Substitutions in a nanobody against an AsnC family regulator

The target is an AsnC family transcriptional regulator from Pararhodobacter oceanensis.

Target sequence: MQCVFVQFRCTPGKTYEVATAIYDREIVSELFSTSGDWDLIAKVYIPDDADVGHYLSENLFDVPHISRTLTTMTYKAF

Starting nanobody, numbered sequentially rather than by an antibody scheme: QVQLVESGGGLVQPGGSLRLSCVDSRSISNKDIANWYRQAPGKERELVAALIGKSLIIYADSVKGRFTISRDNAKNTVYLQMRDLKPEDTAVYYCNLRPPRSRGDAPWGQGTQVTVSS

Predicted starting complex, target first:
Amino acid sequence: MQCVFVQFRCTPGKTYEVATAIYDREIVSELFSTSGDWDLIAKVYIPDDADVGHYLSENLFDVPHISRTLTTMTYKAF
Amino acid sequence: QVQLVESGGGLVQPGGSLRLSCVDSRSISNKDIANWYRQAPGKERELVAALIGKSLIIYADSVKGRFTISRDNAKNTVYLQMRDLKPEDTAVYYCNLRPPRSRGDAPWGQGTQVTVSS
């Protein structure tokens, strides 16, 4: 499994709608609200043979009211 | 058949505190979405707080910093701790629980009245 972190910025007032839609996709292992420039951060495990960008776009990024995303790839844990 | 029972409301002065409880006769899971809503007379029901899964918490802007949602799965109970209450917090408070993906038709309970007045 590949582990990535995805941060989301939501349309103002829409964070609950985005968060519940993301959660209902049942592909995130953890989901948190955050302070600062981002509204949400998700930890996502992706199959090793899947393209990360395609997987996220098909399964996550079509949720309405997401204005920006930032995906952080991870490598080996220390 | 009532599946959720809200309690803990009452009459309180501005600046006061109340702790609301929501007990579900079914088992509560840490995967569930737990919500508190409120409805004042003549207004639509509005989201107050949500605990989504284990740790994602969302508050309405009007209650941030004053209200705290929590869950005790061993007691099948969801809480709303309300502090620094204001007259505009006066409403009937309802809780709602659903598993992921469920559009659940679980009926609303009777709610618990919170009244904030001098």

All structures and binding effects here are computed, not measured.

Design 1. Does changing the binder's aspartate 32 to glutamate, glycine 53 to tyrosine and leucine 56 to glycine give the target a stronger partner?

Result: No, a far weaker one is predicted, with no reliable placement. In the starting binder, Leu56 of CDR2 rests against target Leu31, Phe32 and Leu40, while Asp32 and Gly53 only graze target Tyr23. Glycine removes a hydrophobic side chain and tyrosine adds bulk beside the interface, so either could be responsible.

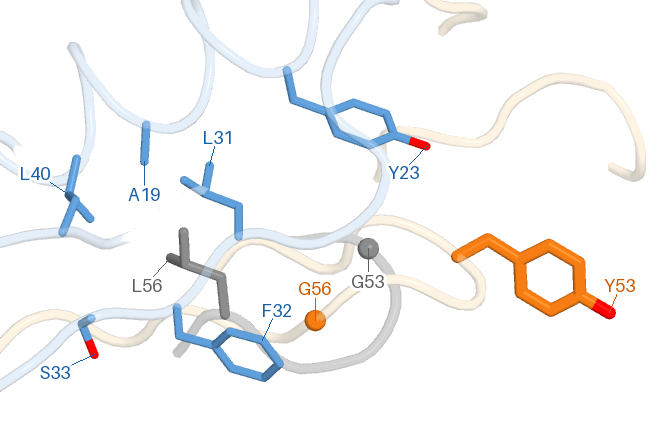
Leucine 56 to glycine and glycine 53 to tyrosine near target Tyr23, Leu31 and Phe32, with old side chains gray, new ones orange and target residues blue. In every panel, a dashed line is a polar contact in that particular model; some don't hold up in repeat predictions, and the text doesn't count them.

Design 2. Does binding get worse or better with asparagine 35 to phenylalanine, leucine 56 to isoleucine and arginine 101 to glutamate?

Result: Much worse, the prediction says, and no dependable complex emerges. Binder Asn35 hydrogen-bonds to target Tyr16, which a phenylalanine side chain cannot do. Binder Arg101 forms a salt bridge with target Glu26, which glutamate might repel. The effect of isoleucine cannot be separated from these.

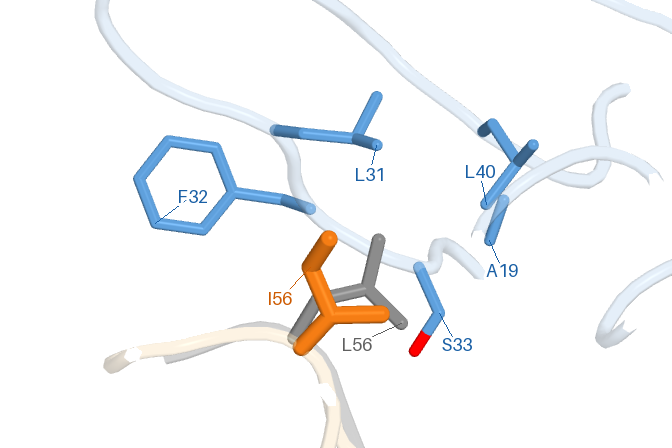
Leucine 56 to isoleucine beside target Leu31, Phe32 and Leu40.

Design 3. Does binding survive asparagine 35 to serine and isoleucine 58 to aspartate intact?

Result: No, it is predicted to weaken, and the binder's position becomes uncertain. Serine may be too short to keep the hydrogen bond to target Tyr16. Aspartate puts a charge where Ile58 lay against target Thr15 and Tyr16, and burying a charge is usually costly.

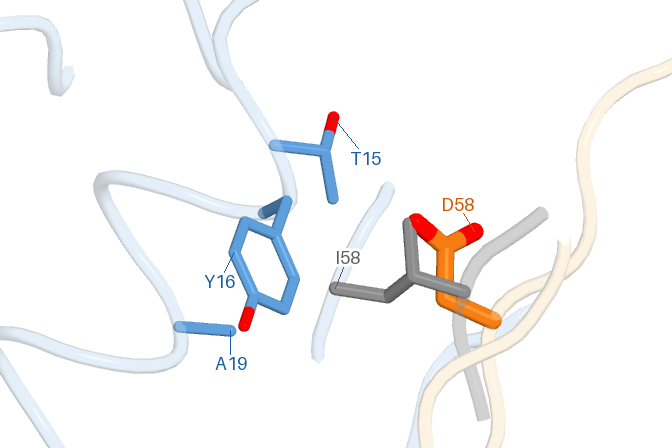
Isoleucine 58 to aspartate beside target Thr15, Tyr16 and Ala19.

Design 4. Do aspartate 32 to threonine, isoleucine 33 to valine and arginine 98 to glutamate make a stronger partner than the parent sequence, still the starting nanobody?

Result: No, a much weaker one is expected, without a settled binding mode. Binder Ile33 touches target Thr20 and Tyr23, and Arg98 in CDR3 forms a salt bridge with target Asp24. Turning that attraction into repulsion is the likeliest cause, though it is not tested alone.

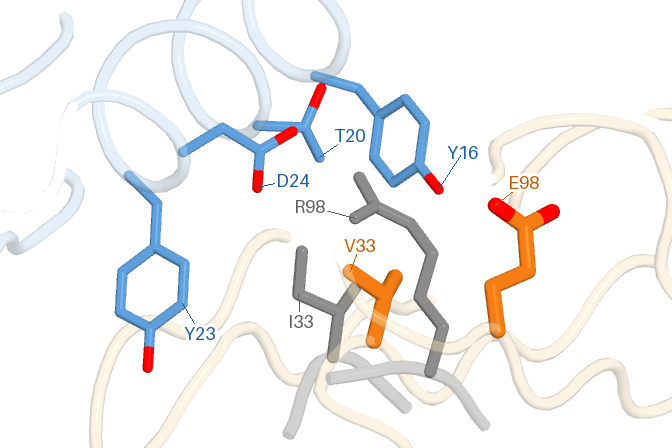
Isoleucine 33 to valine and arginine 98 to glutamate near target Thr20, Tyr23 and Asp24.

Design 5. Is binding worse or better with isoleucine 33 to valine, leucine 56 to alanine and serine 102 to arginine?

Result: Better, by prediction, and this becomes the parent sequence. Binder Val33 keeps target Tyr23 but loses Thr20. Binder Ala56 gives up target Leu40, still meets Leu31 and Phe32, and gains a backbone-to-backbone hydrogen bond with Leu31. Binder Ile52 now reaches target Ala19, while position 102 makes no lasting contact before or after. Smaller side chains may let CDR2 settle closer to the target strand, but no single substitution can take the credit.

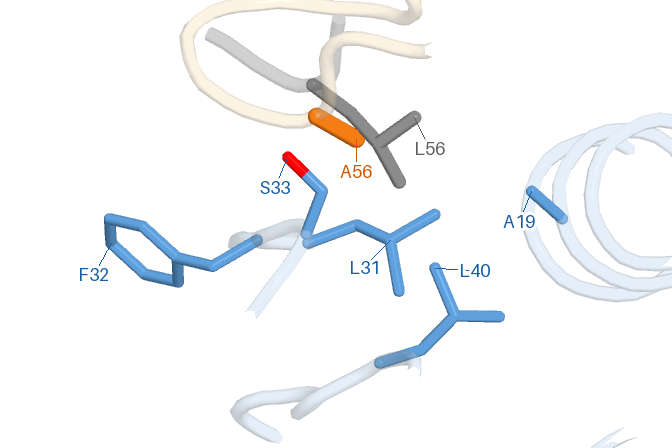
Leucine 56 to alanine beside target Ala19, Leu31, Phe32 and Leu40.

Design 6. Does binding survive alanine 56 to serine, isoleucine 57 to arginine and proline 100 to threonine intact?

Result: No, modelled binding weakens sharply, leaving no trustworthy arrangement. In the parent sequence, the backbones of Ala56 and Ile57 bond to target Leu31 and Ser33, and Pro100 lies against target Tyr23 and Glu26. More polar side chains may disturb the strand contact, and losing proline may loosen CDR3.

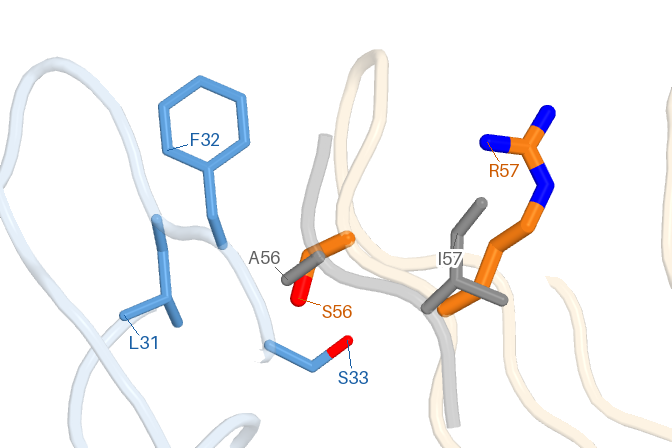
Alanine 56 to serine and isoleucine 57 to arginine along target Leu31, Phe32 and Ser33.

Design 7. Could you check whether asparagine 35 to aspartate, alanine 50 to valine and arginine 103 to isoleucine give the target a stronger partner?

Result: No, the computed partner is far weaker and cannot be placed reliably. Binder Asn35 and Ala50 both sit against target Tyr16, where added charge or bulk may fit poorly. Isoleucine also cannot keep the salt bridge from binder Arg103 to target Asp24.

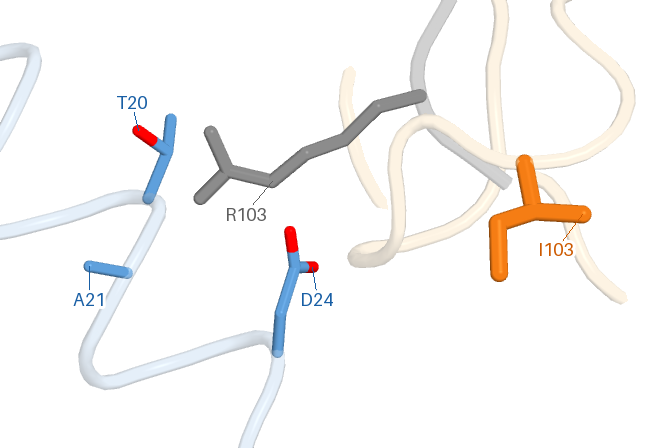
Arginine 103 to isoleucine, overlaid on the parent's pose, near target Thr20, Ala21 and Asp24.

Design 8. Does binding get worse or better with proline 100 to aspartate, arginine 101 to lysine and arginine 103 to glycine?

Result: Far worse, according to the prediction. Binder Asp100 loses proline's contacts with target Tyr23 and Glu26. Binder Lys101 only brushes target Asp24 and Glu26, where arginine made a backbone hydrogen bond and a salt bridge, and Gly103 loses the bridge to Asp24. Binder Val33 also leaves target Tyr23. CDR3 seems to lose both its fit and its charge match to this acidic patch.

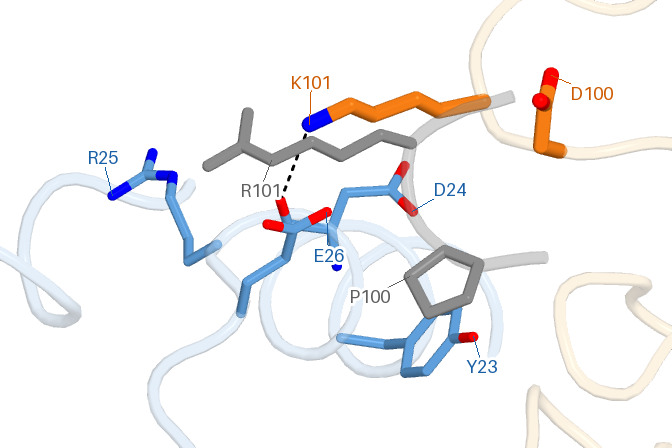
Arginine 101 to lysine and proline 100 to aspartate near target Tyr23, Asp24 and Glu26.

Design 9. Does binding come through isoleucine 52 to tryptophan and isoleucine 57 to leucine intact?

Result: No, it is expected to weaken greatly, with no clear docking position. Binder Ile52 nestles among target Tyr16, Ala19, Thr20 and Tyr23 on one face of a helix, probably leaving too little room for tryptophan. Leucine at 57 may contribute too.

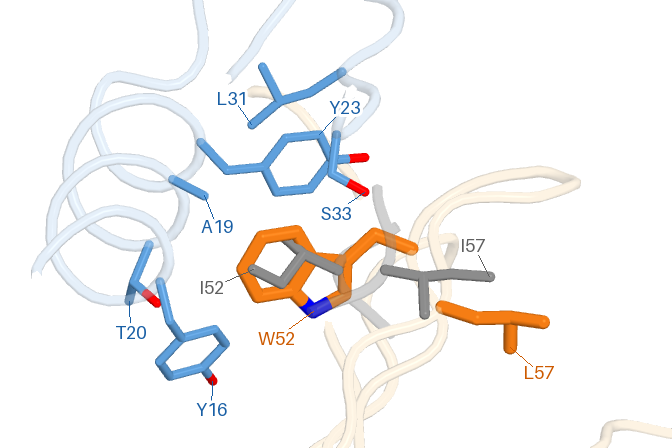
Isoleucine 52 to tryptophan and isoleucine 57 to leucine near target Tyr16, Ala19, Tyr23 and Ser33.

Design 10. Do serine 55 to isoleucine and alanine 56 to tryptophan give the target a stronger partner than the parent sequence?

Result: No, a much weaker one is predicted, and its placement is unresolved. Binder Ser55 and Ala56 are small residues lying against target Phe32. Larger ones could push CDR2 away and break the backbone bond to target Leu31.

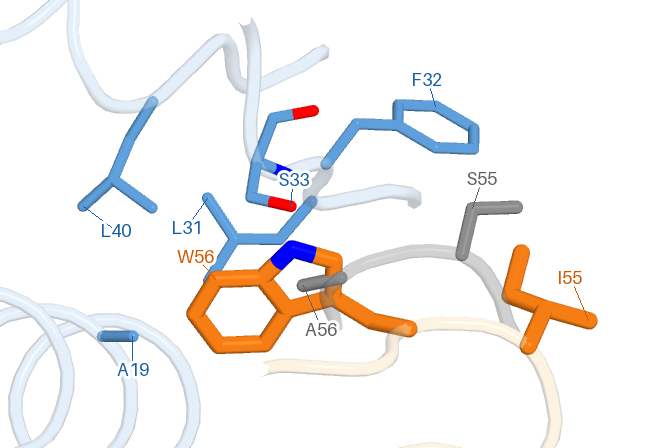
Alanine 56 to tryptophan and serine 55 to isoleucine beside target Leu31, Phe32 and Leu40.

Design 11. Can you tell whether binding gets worse or better with valine 33 to isoleucine and arginine 98 to proline?

Result: Worse, as modelled. Binder Pro98 loses the salt bridge to target Asp24 and only skims Tyr16. Binder Ile33 meets target Thr20 instead of Tyr23. Elsewhere, binder Lys31 loses its backbone bond to target Tyr23, and Pro100 leaves target Tyr23 and Glu26. Binder Asp32 gains packing and a hydrogen bond with that tyrosine, apparently too little to compensate.

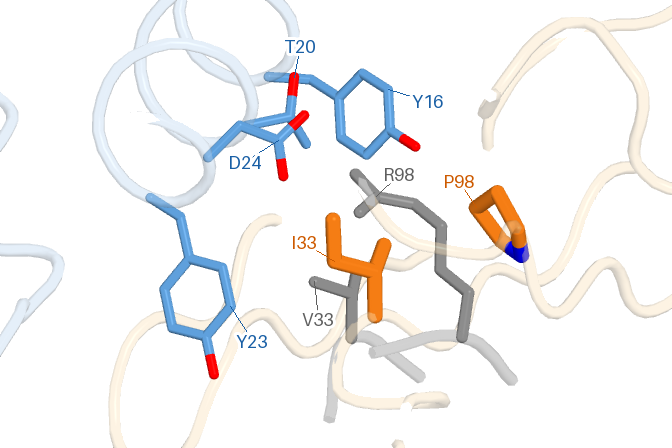
Valine 33 to isoleucine and arginine 98 to proline near target Tyr16, Thr20, Tyr23 and Asp24.

Design 12. Does binding survive serine 55 to isoleucine, isoleucine 57 to leucine and arginine 98 to lysine intact?

Result: No, predicted binding falls steeply, and no convincing complex forms. Lysine keeps the charge but lacks arginine's reach and forked tip, which may matter at target Asp24. The CDR2 substitutions, beside target Phe32 and Ser33, could equally explain the loss.

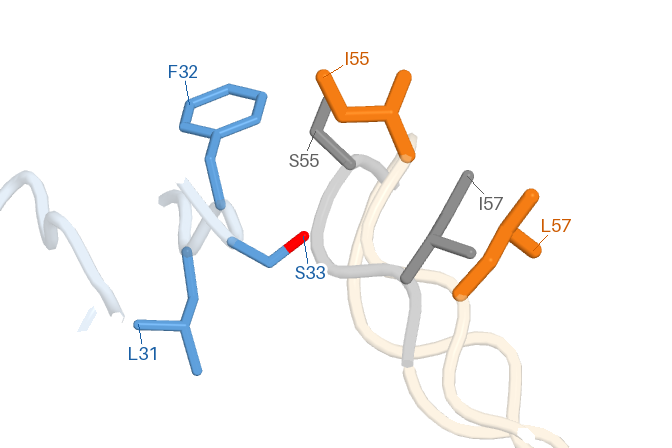
Serine 55 to isoleucine and isoleucine 57 to leucine along target Leu31, Phe32 and Ser33.

Design 13. Do serine 55 to arginine and isoleucine 57 to leucine give the target a stronger partner?

Result: No, a far weaker one is computed, with no dependable orientation. Arginine may crowd target Phe32, where serine fitted. Binder Ile57 bonds to target Ser33 through its backbone, yet its side chain could still matter, since isoleucine favors an extended strand more than leucine does. Every design with Leu57 fares badly, though always alongside other substitutions.

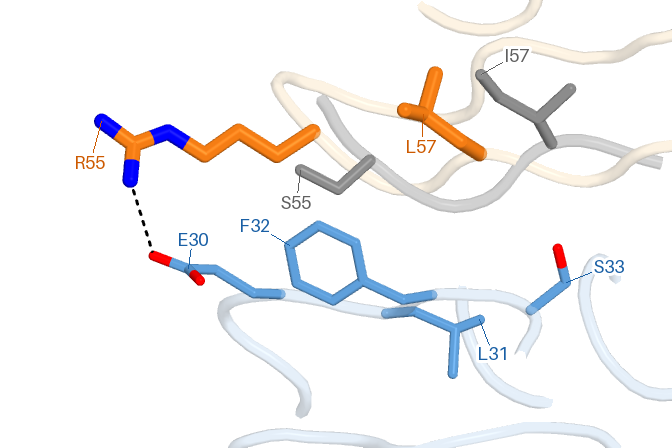
Serine 55 to arginine and isoleucine 57 to leucine near target Glu30, Phe32 and Ser33.

Design 14. Is binding worse or better with valine 33 to phenylalanine, isoleucine 52 to phenylalanine and isoleucine 57 to valine?

Result: Much worse in the prediction, which finds no firm placement. Binder Val33 and Ile52 both touch target Tyr23, so two new rings probably overfill the space against the helix. This agrees with the tryptophan in design 9, although both designs also alter position 57.

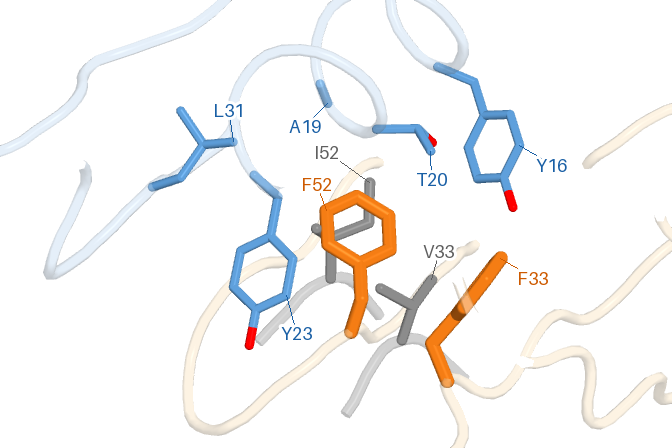
Isoleucine 52 and valine 33, each to phenylalanine, near target Tyr16, Thr20 and Tyr23.

Design 15. Does binding survive lysine 54 to arginine and arginine 101 to glycine intact?

Result: Yes, and it is predicted to improve, so both substitutions enter the parent sequence. Binder Arg54 forms a salt bridge with target Glu30, whereas lysine had no steady partner. Binder Gly101 gives up the packing and salt bridge with target Glu26 but keeps the backbone hydrogen bond to Asp24. The arginine side chain at 101 is thus dispensable here, though the gain could come from either substitution.

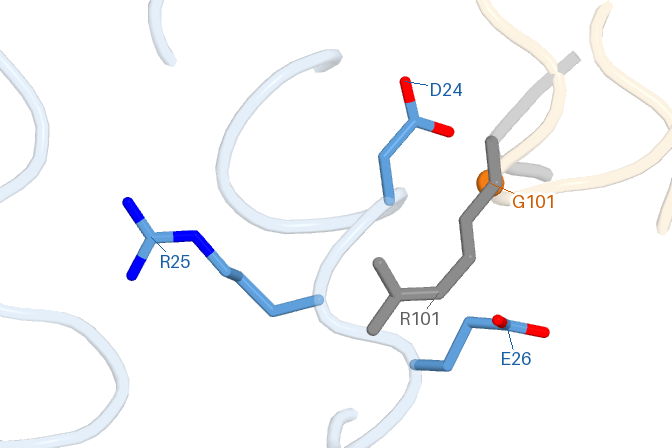
Arginine 101 to glycine beside target Asp24, Arg25 and Glu26.

Design 16. Do alanine 34 to aspartate and glycine 104 to glutamate give the target a stronger partner than the parent sequence?

Result: Yes, a stronger one is predicted, and both substitutions are carried forward. Neither binder position makes a persistent contact with the target before or after, so the contacts do not explain the gain.

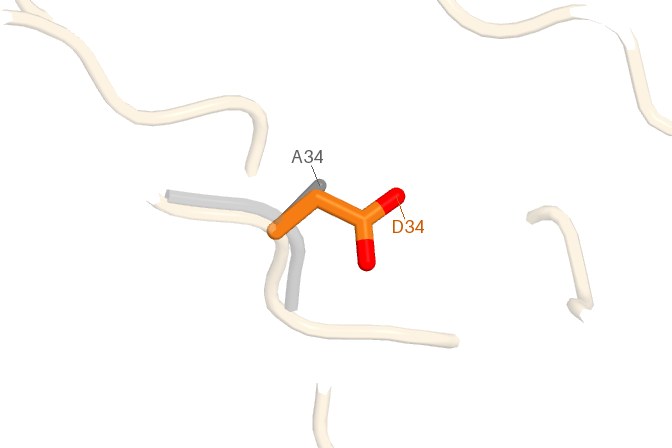
Alanine 34 to aspartate, with no target residue near enough to draw.

Design 17. Does binding get worse or better with glycine 101 to aspartate and arginine 103 to serine?

Result: Worse, by prediction. Binder Asp101 loses the backbone bond to target Asp24 and only grazes Glu26, plausibly because like charges repel. Binder Arg103 is by now just brushing target Asp24, and serine loses even that. Binder Ile52 regains contact with target Tyr16, which does not offset the losses.

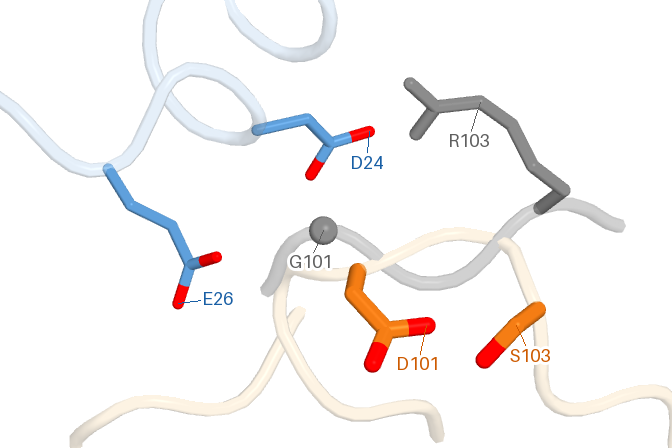
Glycine 101 to aspartate and arginine 103 to serine near target Asp24 and Glu26.

The best overall is design 16, which differs from the start by Val33, Asp34, Arg54, Ala56, Gly101, Arg102 and Glu104. Its predicted binding is far better than the starting nanobody's, and its interface is modelled with moderate confidence.

Final sequence: QVQLVESGGGLVQPGGSLRLSCVDSRSISNKDVDNWYRQAPGKERELVAALIGRSAIIYADSVKGRFTISRDNAKNTVYLQMRDLKPEDTAVYYCNLRPPGRREDAPWGQGTQVTVSS

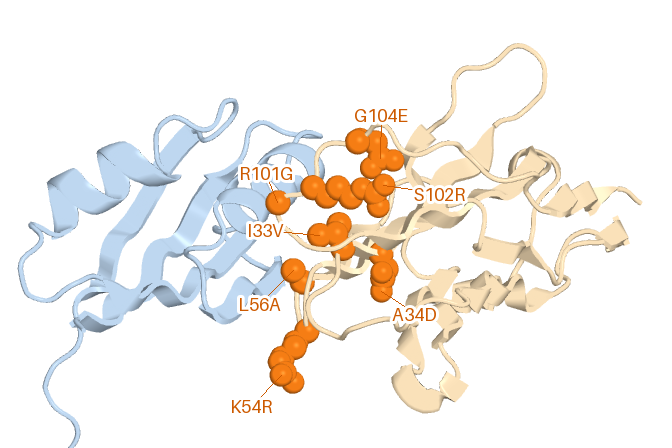
The whole final complex, with the target pale blue, the binder pale orange and side chains that differ from the start as orange spheres.

Against the target helix, the predictions favor a close fit around Tyr16 and Tyr23. Target Tyr16 takes hydrogen bonds from binder Asn35 and Tyr37 and nonpolar contacts from Leu47, Ala50 and Ile58. Target Tyr23 is held by the binder's Lys31 backbone and by compact aliphatic side chains at Val33, Ile52 and Pro100.

Along the target strand, they favor small residues at binder positions 55 and 56 and isoleucine at 57, with backbone hydrogen bonds to target Leu31 and Ser33. At target Asp24, they favor a salt bridge from binder Arg98 and a backbone bond from position 101, where glycine suffices. Binder Arg54 can reach target Glu30, but that bridge is not among the final design's steady contacts.

The predictions disfavor designs with aromatic bulk at binder positions 33, 52 or 56, large residues at 55, acidic residues at 58, 98, 100 or 101, or replacements for Asn35, Ile57 or Arg98. Because these substitutions all come in combinations, each caution is an inference from the pattern.